Researcher: The target is a bacterial STAS domain-containing protein.

Target sequence: MSHIERKDGVVTMKPGVDIVASQCVGLKKEFLEIINSGEKKISIDLSETEMIDSSGIGLLISIRNSLANNGGGEIELIHLSDDLRQLFKVMRLDNHFTIR

Starting nanobody, numbered sequentially along the chain: QVQLQESGGGLVQAGGSLRLSCAASGNLFGVILMGWYRQAPGKERELVAGILDSGYTLYADSVKGRFTISRDNAKNTVYLQMNSLKPEDTAVYYCAVLQRGVLRPGSVTVYWGQGTQVTVSS

The predicted pose of the binder on its target:
């Protein structure tokens, strides 16, 4: 179940599911609504996300680009599992996202 | 197990071109990325270019517009076309394959090639 929290000018969105092909259309819609509402700082809480497939990686990059095009900052990723931290490190996606 | 066969490195003058190839064999189920990393002396290994199983491509900013990754799915082979080479492109280039885990699909295993030297003389 997705969850959105707004605090101190940051929108934290928790997908609550794996970021895989079957989820990408819905997740894209949610993120674009956040961006189009004018939010400039997005944090993605991955605490209930065990897997991100190639479609999910493409989605995250697309969302980052959309936020940047709307004058926003970098996307923050939080609560990554060790598996996801390894994936992002190997792919050097830590150069494109702020990973905490 | 995944095995990688790299080829195509060498010495080239600045402004020249090289094409790297990497053929993957073995158990390729769950491969999510094939691509190249490079490591210059005294520096950390960095991603140069990768192609996801979806066809999506990633490039380091320093090579965008000069390098092109492509894939021949029938041969399980990826190619890196390197144009307009600069002395700062000098490095050992490693083919890599990222494969998702069977028991824990969120996990990944990285397979590395032996590396091929690319030297760009000024």
């Amino acid at each position: 179940m997705s969850h959105i929290e707004r605090k101190d000018g940051v929108v934290t969105m928790k997908p609550g599911v794996d970021i895989v092909a079957s989820q990408c259309v819905g997740l894209k819609k949610e993120f674009l609504e956040i961006i189009n509402s004018g939010e400039k700082k997005i944090s993605i809480d991955l605490s209930e996300t065990e897997m991100i497939d190639s479609s999910g990686i493409g989605l995250l990059i697309s969302i980052r680009n959309s936020l940047a095009n709307n004058g926003g900052g970098e996307i923050e990723l939080i609560h990554l599992s060790d598996d996801l931290r390894q994936l992002f490190k190997v792919m050097r996606l830590d150069n494109h996202f702020t990973i905490r | 197990q995944v095995q990688l066969q790299e080829s195509g490195g060498g010495l080239v003058q600045a402004g020249g071109s090289l094409r790297l190839s990497c053929a993957a064999s073995g158990n390729l189920f769950g491969v999510i990325l094939m691509g190249w990393y490079r490591q210059a002396p005294g520096k950390e290994r960095e991603l140069v270019a990768g192609i996801l199983d979806s066809g999506y491509t990633l490039y380091a900013d320093s090579v965008k517009g000069r390098f092109t990754i492509s894939r021949d799915n029938a041969k399980n082979t990826v190619y890196l076309q390197m144009n307009s080479l600069k002395p700062e492109d000098t490095a050992v280039y490693y083919c890599a394959v990222l494969q998702r885990g069977v028991l824990r699909p969120g996990s990944v295993t990285v397979y590395w090639g032996q590396g091929t030297q690319v030297t760009v003389s000024s």

Modeller: All structures and binding outcomes here are computed, not measured.

Researcher: The first round makes Y56S and V110S in the binder. What do the old residues touch?

Modeller: Tyr56 in CDR2 rests on the target's Ile61, and Val110 in CDR3 on its Val90. The pair is predicted to weaken binding. Ser56 has no lasting contact and Ser110 only grazes Val90, so serine probably covers these hydrophobic spots poorly.

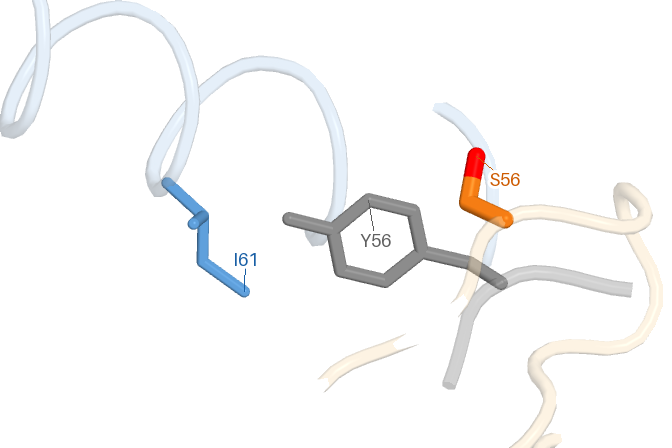
Y56S beside the target's Ile61, with the old side chain gray, the new one orange and target residues blue. In every panel, a dashed line is a polar contact in that particular model; the description keeps to bonds found in a majority of the models.

Researcher: What about P105R and S107A, in CDR3?

Modeller: Pro105 brushes the target's Met51, and Ser107 its Asp83. Predicted binding is essentially unchanged, so the starting design remains the incumbent. Arg105 forms salt bridges with the target's Asp18 and Glu50, perhaps too exposed to water to add much.

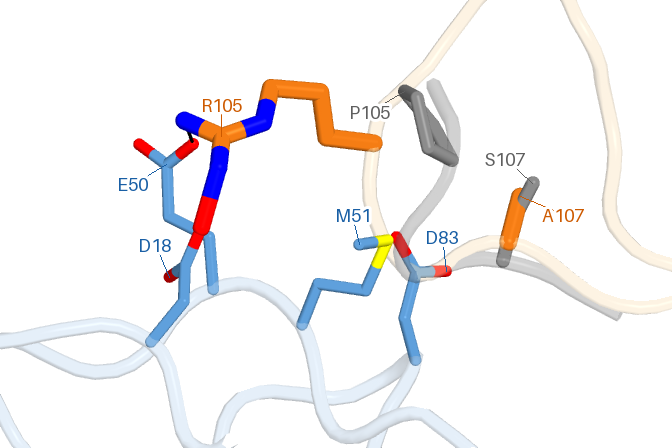
P105R and S107A with the target's Asp18, Glu50, Met51 and Asp83.

Researcher: And I32V with L98M?

Modeller: Ile32 in CDR1 grazes the target's Leu87, while Leu98 in CDR3 lies against its Val90 and Met91. These changes are predicted to weaken binding sharply. No reliable pose emerges, so contacts cannot explain why.

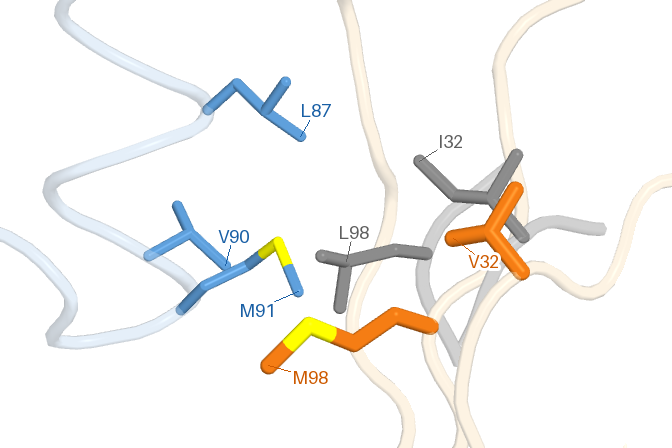
I32V and L98M with the target's Leu87, Val90 and Met91.

Researcher: How do L52W and Y56A fare?

Modeller: Leu52 in CDR2 meets the target's Ser54 and Ile57, and Tyr56 its Ile61. Binding is predicted to weaken greatly, leaving the nanobody's placement uncertain. Tryptophan may crowd the site while alanine gives up hydrophobic contact.

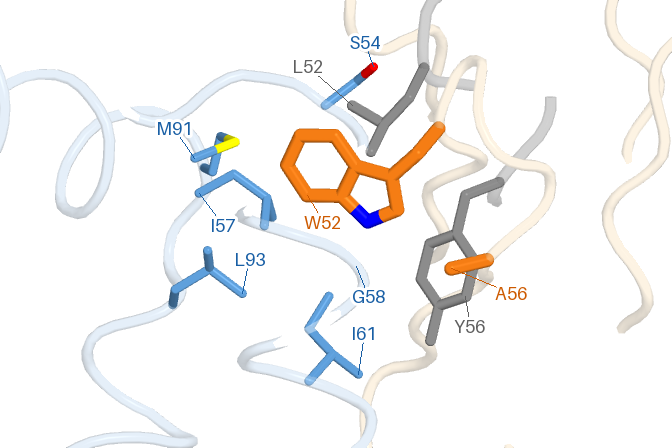
L52W and Y56A with target residues including Ser54, Ile57 and Ile61.

Researcher: Suppose the binder takes L52Y and S54L?

Modeller: Leu52 sits against the target's Ser54 and Ile57, and the binder's own Ser54 just reaches that serine. The prediction is much weaker binding, without a dependable pose. A ring at 52 may fit badly, though Leu54 could contribute.

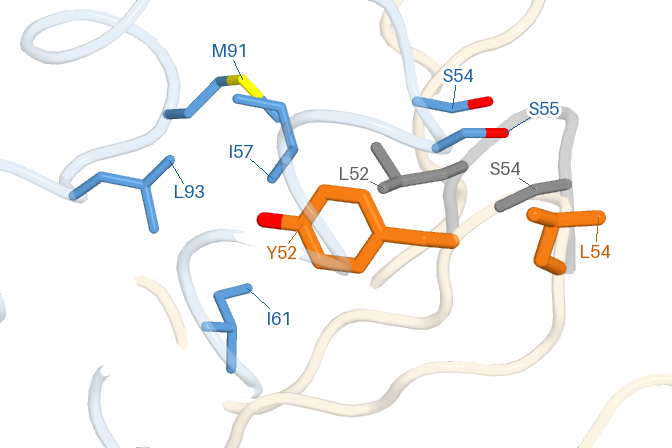
L52Y and S54L with target residues including Ser54, Ser55 and Ile57.

Researcher: What happens with L33Y and S54N?

Modeller: Leu33 in CDR1 skims the target's Met91, and the binder's Ser54 skims the target's Ser54. Together they are predicted to strengthen binding, giving a new incumbent. Tyr33 and Asn54 settle against those same partners, probably because their longer reach closes gaps. The binder's Leu52 also gains Met91, and its Arg100 hydrogen-bonds to the target's Ile52 backbone.

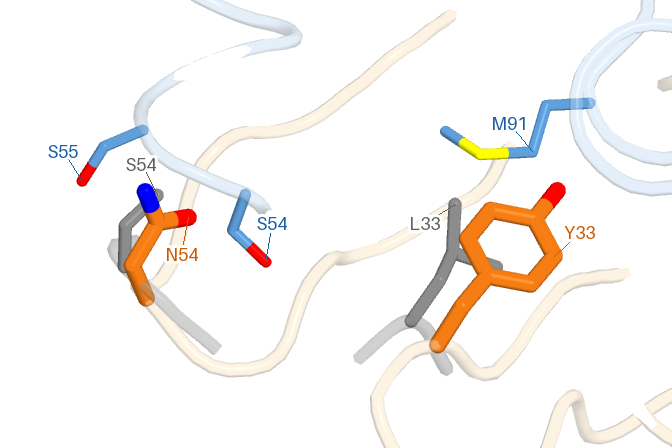
L33Y and S54N with the target's Ser54, Ser55 and Met91.

Researcher: On that incumbent, what about L98Y and V110F?

Modeller: Leu98 and Val110 both contact the target's Val90, and Leu98 also its Met91. The pair is predicted to weaken binding severely, and no convincing complex forms. Two rings may be too bulky around Val90.

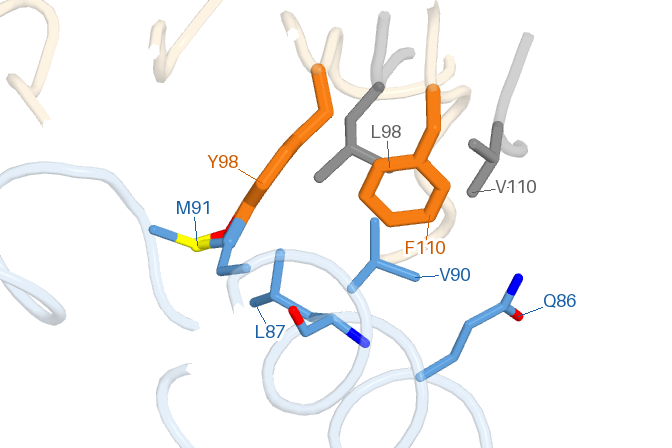
L98Y and V110F with the target's Gln86, Leu87, Val90 and Met91.

Researcher: And L52K with G106S?

Modeller: Leu52 touches the target's Ser54, Ile57 and Met91, while Gly106 in CDR3 skirts its Glu50, Met51 and Asp83. Predicted binding weakens drastically and the pose is unresolved. Burying lysine's charge among hydrophobic groups is a plausible cause.

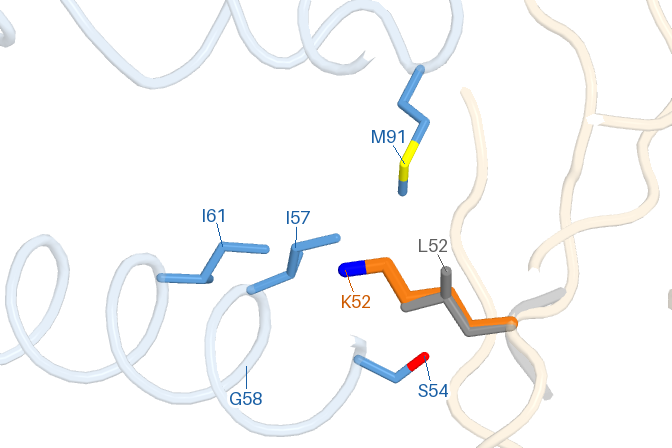
L52K, laid onto the earlier design's pose, with target residues including Ser54, Ile57 and Met91.

Researcher: What do Y33V and R100Y do?

Modeller: Tyr33 covers the target's Met91. Arg100 in CDR3 lies along its Met51 and bonds to its Ile52 backbone. The changes are predicted to weaken binding greatly. Those contacts survive, and Tyr100 adds the target's Asp53, so the cause is unclear. Losing a positive charge near that aspartate, or bulk at 33, may matter.

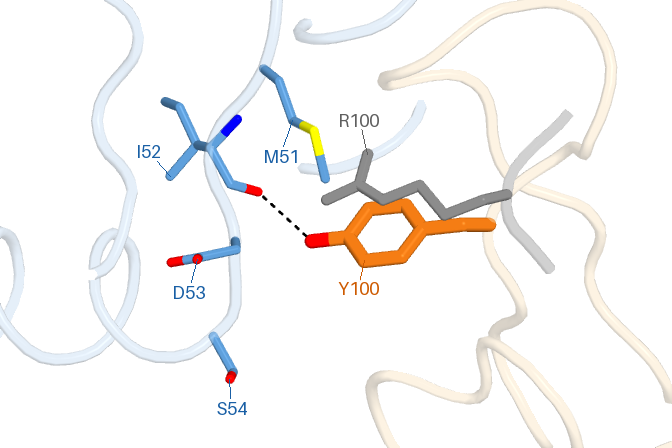
R100Y with the target's Met51, Ile52, Asp53 and Ser54.

Researcher: How about L52Y with S107G?

Modeller: Leu52 nestles among the target's Ser54, Ile57 and Met91, and Ser107's backbone now hydrogen-bonds to its Asp83. Binding is predicted to weaken steeply, with no trustworthy pose. This echoes the earlier rings at 52, although glycine could also loosen CDR3.

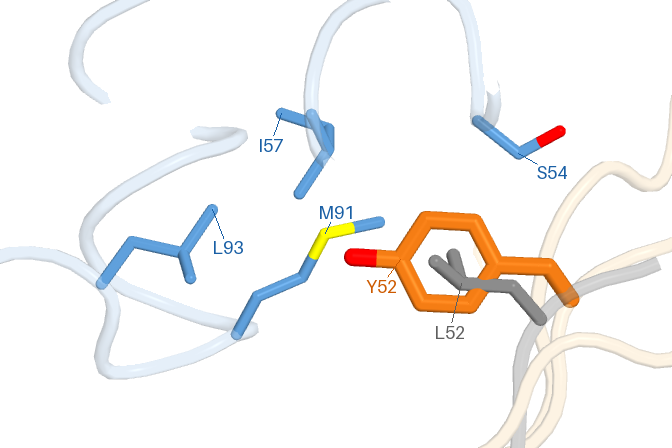
L52Y with the target's Ser54, Ile57, Met91 and Leu93.

Researcher: And P105E with S107R?

Modeller: Pro105 lightly touches the target's Met51, and Ser107 has that backbone bond to Asp83. The pair is predicted to weaken binding. Arg107 keeps the bond and leans on Asp83, while Glu105 still only brushes Met51. Glutamate may be unwelcome near the target's acidic Glu50.

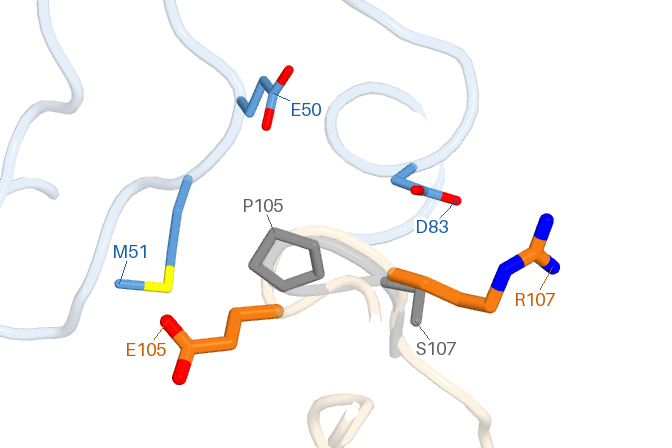
P105E and S107R with the target's Glu50, Met51 and Asp83.

Researcher: What comes of G106K and V110Q?

Modeller: Gly106 passes the target's Glu50, Met51 and Asp83, and Val110 rests on its Val90. Weaker binding is predicted. Lys106 forms a salt bridge with Glu50, and Gln110 bonds to the Val90 backbone. However, the binder's Val108 loses the target's Gln86, and its Lys64 nears the target's Arg64, so lost packing and repulsion may outweigh the gains.

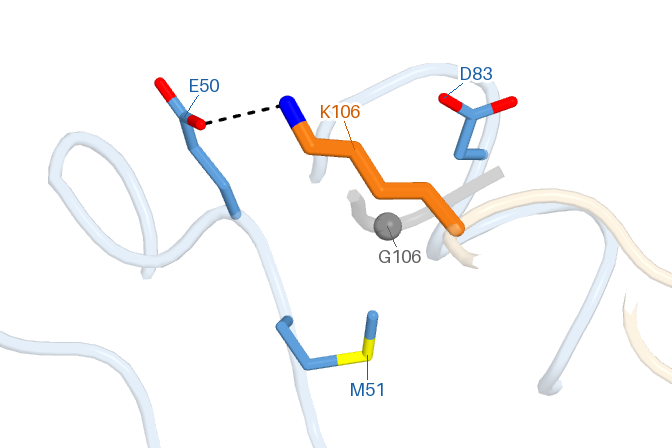
G106K with the target's Glu50, Met51 and Asp83.

Researcher: What about D53E and S107D?

Modeller: The binder's Asp53, in CDR2, hydrogen-bonds to the target's Ser54, and Ser107's backbone to its Asp83. These changes are predicted to weaken binding markedly. Glu53 keeps its bond, but Asp107 puts a negative charge beside Asp83, and the binder's Val108 loses the target's Leu87. Repulsion probably displaces the loop.

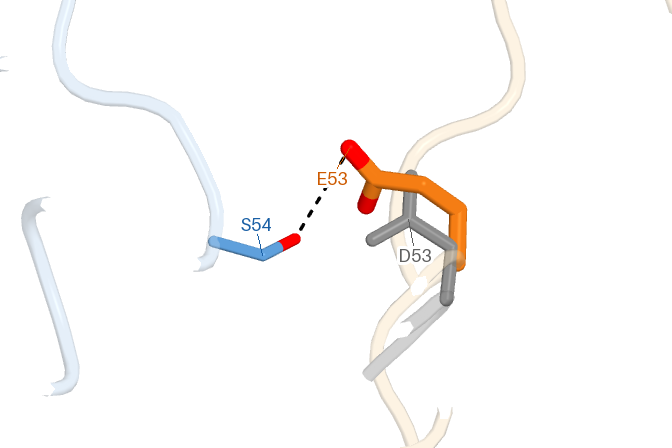
D53E with the target's Ser54.

Researcher: And T109I with V110P, in CDR3?

Modeller: Thr109 has no persistent target contact, and Val110 sits on the target's Val90. The pair is predicted to strengthen binding and joins the incumbent. Pro110 meets the target's Gln86, Ile109 stays clear, and the binder's Leu98 loses Met91. Contacts explain little here, though proline may stiffen the loop in a useful shape.

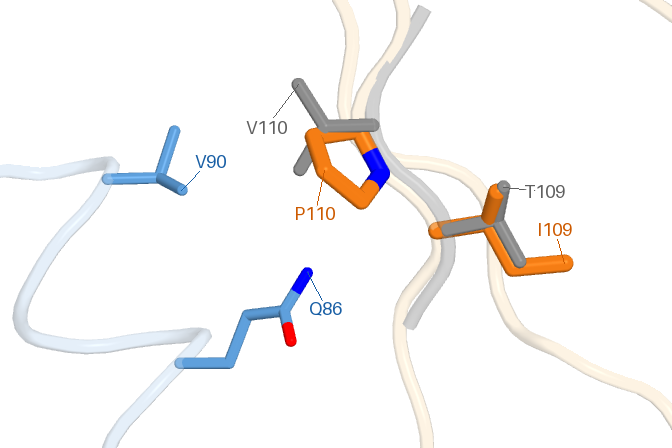
T109I and V110P with the target's Gln86 and Val90.

Researcher: From there, how do Y33F and Y56S do?

Modeller: Tyr33 contacts the target's Met91, and Tyr56 its Ile61. Binding is predicted to weaken. Phe33 keeps Met91, whereas Ser56 again finds no stable partner, making it the likelier cause. The binder's Pro110 also shifts from Gln86 to Val90.

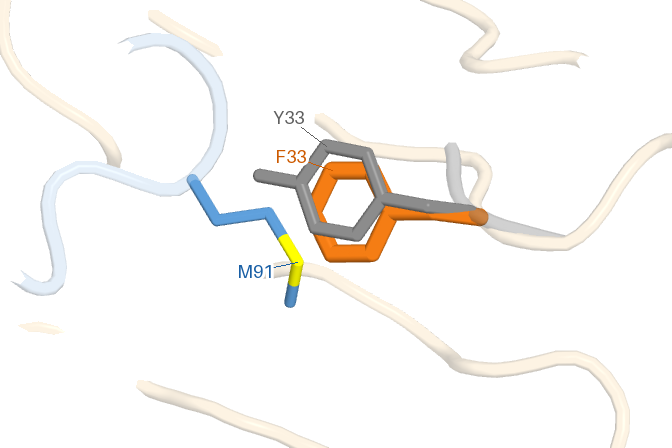
Y33F with the target's Met91.

Researcher: What about L58Y and L98M?

Modeller: Leu58 in CDR2 grazes the target's Ile61, Met91, Leu93 and His96, and Leu98 now lies against its Leu87 and Val90. The pair is predicted to weaken binding. Tyr58 presses against Ile61, Met91 and Leu93 and bonds to the Met91 backbone, while Met98 adds Met91. These richer contacts leave the decline unexplained.

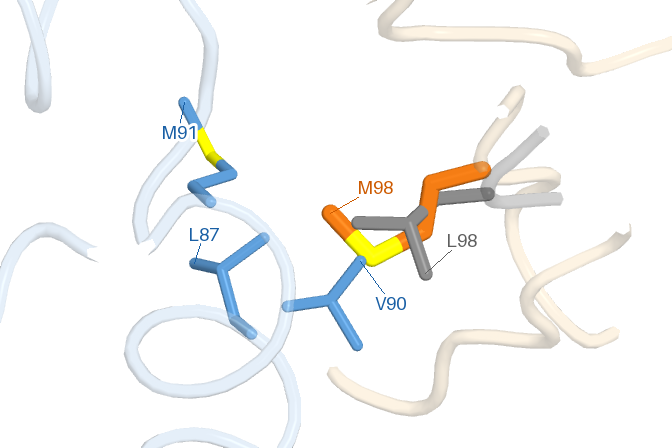
L98M with the target's Leu87, Val90 and Met91.

Researcher: And L52E with D53A?

Modeller: Leu52 touches the target's Ser54, Ile57 and Met91, and the binder's Asp53 bonds to that serine. Predicted binding weakens dramatically, with no credible placement. The pair probably buries a charge while removing a hydrogen bond.

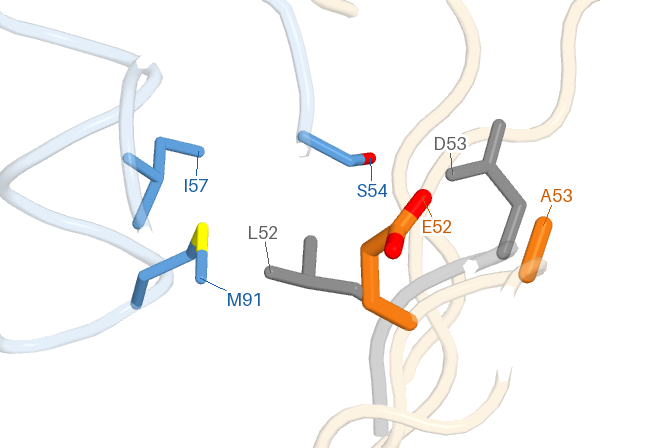
L52E and D53A, laid onto the earlier design's pose, with the target's Ser54, Ile57 and Met91.

Researcher: What happens with I32F and Y56L?

Modeller: Ile32 only skims the target's Ser54 and Leu87, and Tyr56 rests on its Ile61. The changes are predicted to strengthen binding, and both enter the incumbent. Phe32 spans the target's Asp53, Ser54, Ile57 and Leu87, plausibly filling spare room, while Leu56 finds another hydrophobic partner in Ile57.

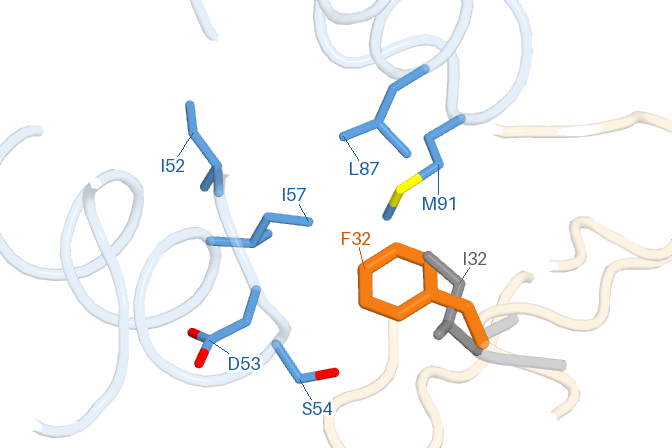
I32F with target residues including Asp53, Ser54, Ile57 and Leu87.

Researcher: And L52I with P110L?

Modeller: Leu52 contacts the target's Ser54, Ile57 and Met91, and Pro110 its Gln86. The pair is predicted to weaken binding. The binder's Ile52 keeps the same partners and Leu110 moves to Val90, but Phe32 loses the target's Asp53, Ser54 and Ile57. Altered branching at 52 or a looser CDR3 may unseat the ring.

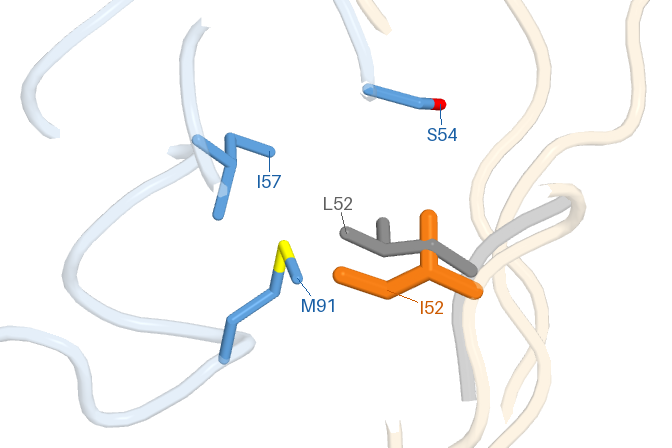
L52I with the target's Ser54, Ile57 and Met91.

Researcher: Which design comes out best overall?

Modeller: The incumbent carrying I32F, L33Y, S54N, Y56L, T109I and V110P. Its modelled interface is confident, and it is predicted to bind far more strongly than the start.

Final sequence: QVQLQESGGGLVQAGGSLRLSCAASGNLFGVFYMGWYRQAPGKERELVAGILDNGLTLYADSVKGRFTISRDNAKNTVYLQMNSLKPEDTAVYYCAVLQRGVLRPGSVIPYWGQGTQVTVSS

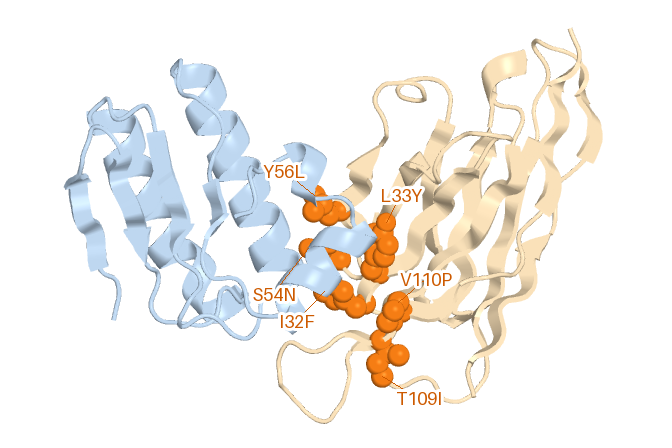
The whole final complex, with the target pale blue, the binder pale orange and side chains that differ from the start as orange spheres.

Researcher: So what does this target want from a binder?

Modeller: The predictions favor close hydrophobic cover of the target's Ile57, Leu87, Val90 and Met91. On the binder, that means aromatic rings at 32 and 33 and leucines at 52, 56 and 98, with Val108 and Pro110 against the target's Gln86. The framework contributes too: Tyr37 bonds to the target's Val90 backbone, and Leu47 rests on its Arg92.

Polar contacts complete the site. The binder's Asp53 and Asn54 meet the target's Ser54, its Arg100 bonds to the target's Ile52 backbone, and its Arg104 pairs with the target's Asp83.

Every change comes paired, so individual preferences are inferences. Still, the predictions argue against rings or charges at binder position 52, very small residues at 56, replacing Leu98, and acidic side chains near the target's Glu50 and Asp83. They favor a snug fit over extra salt bridges at the edge.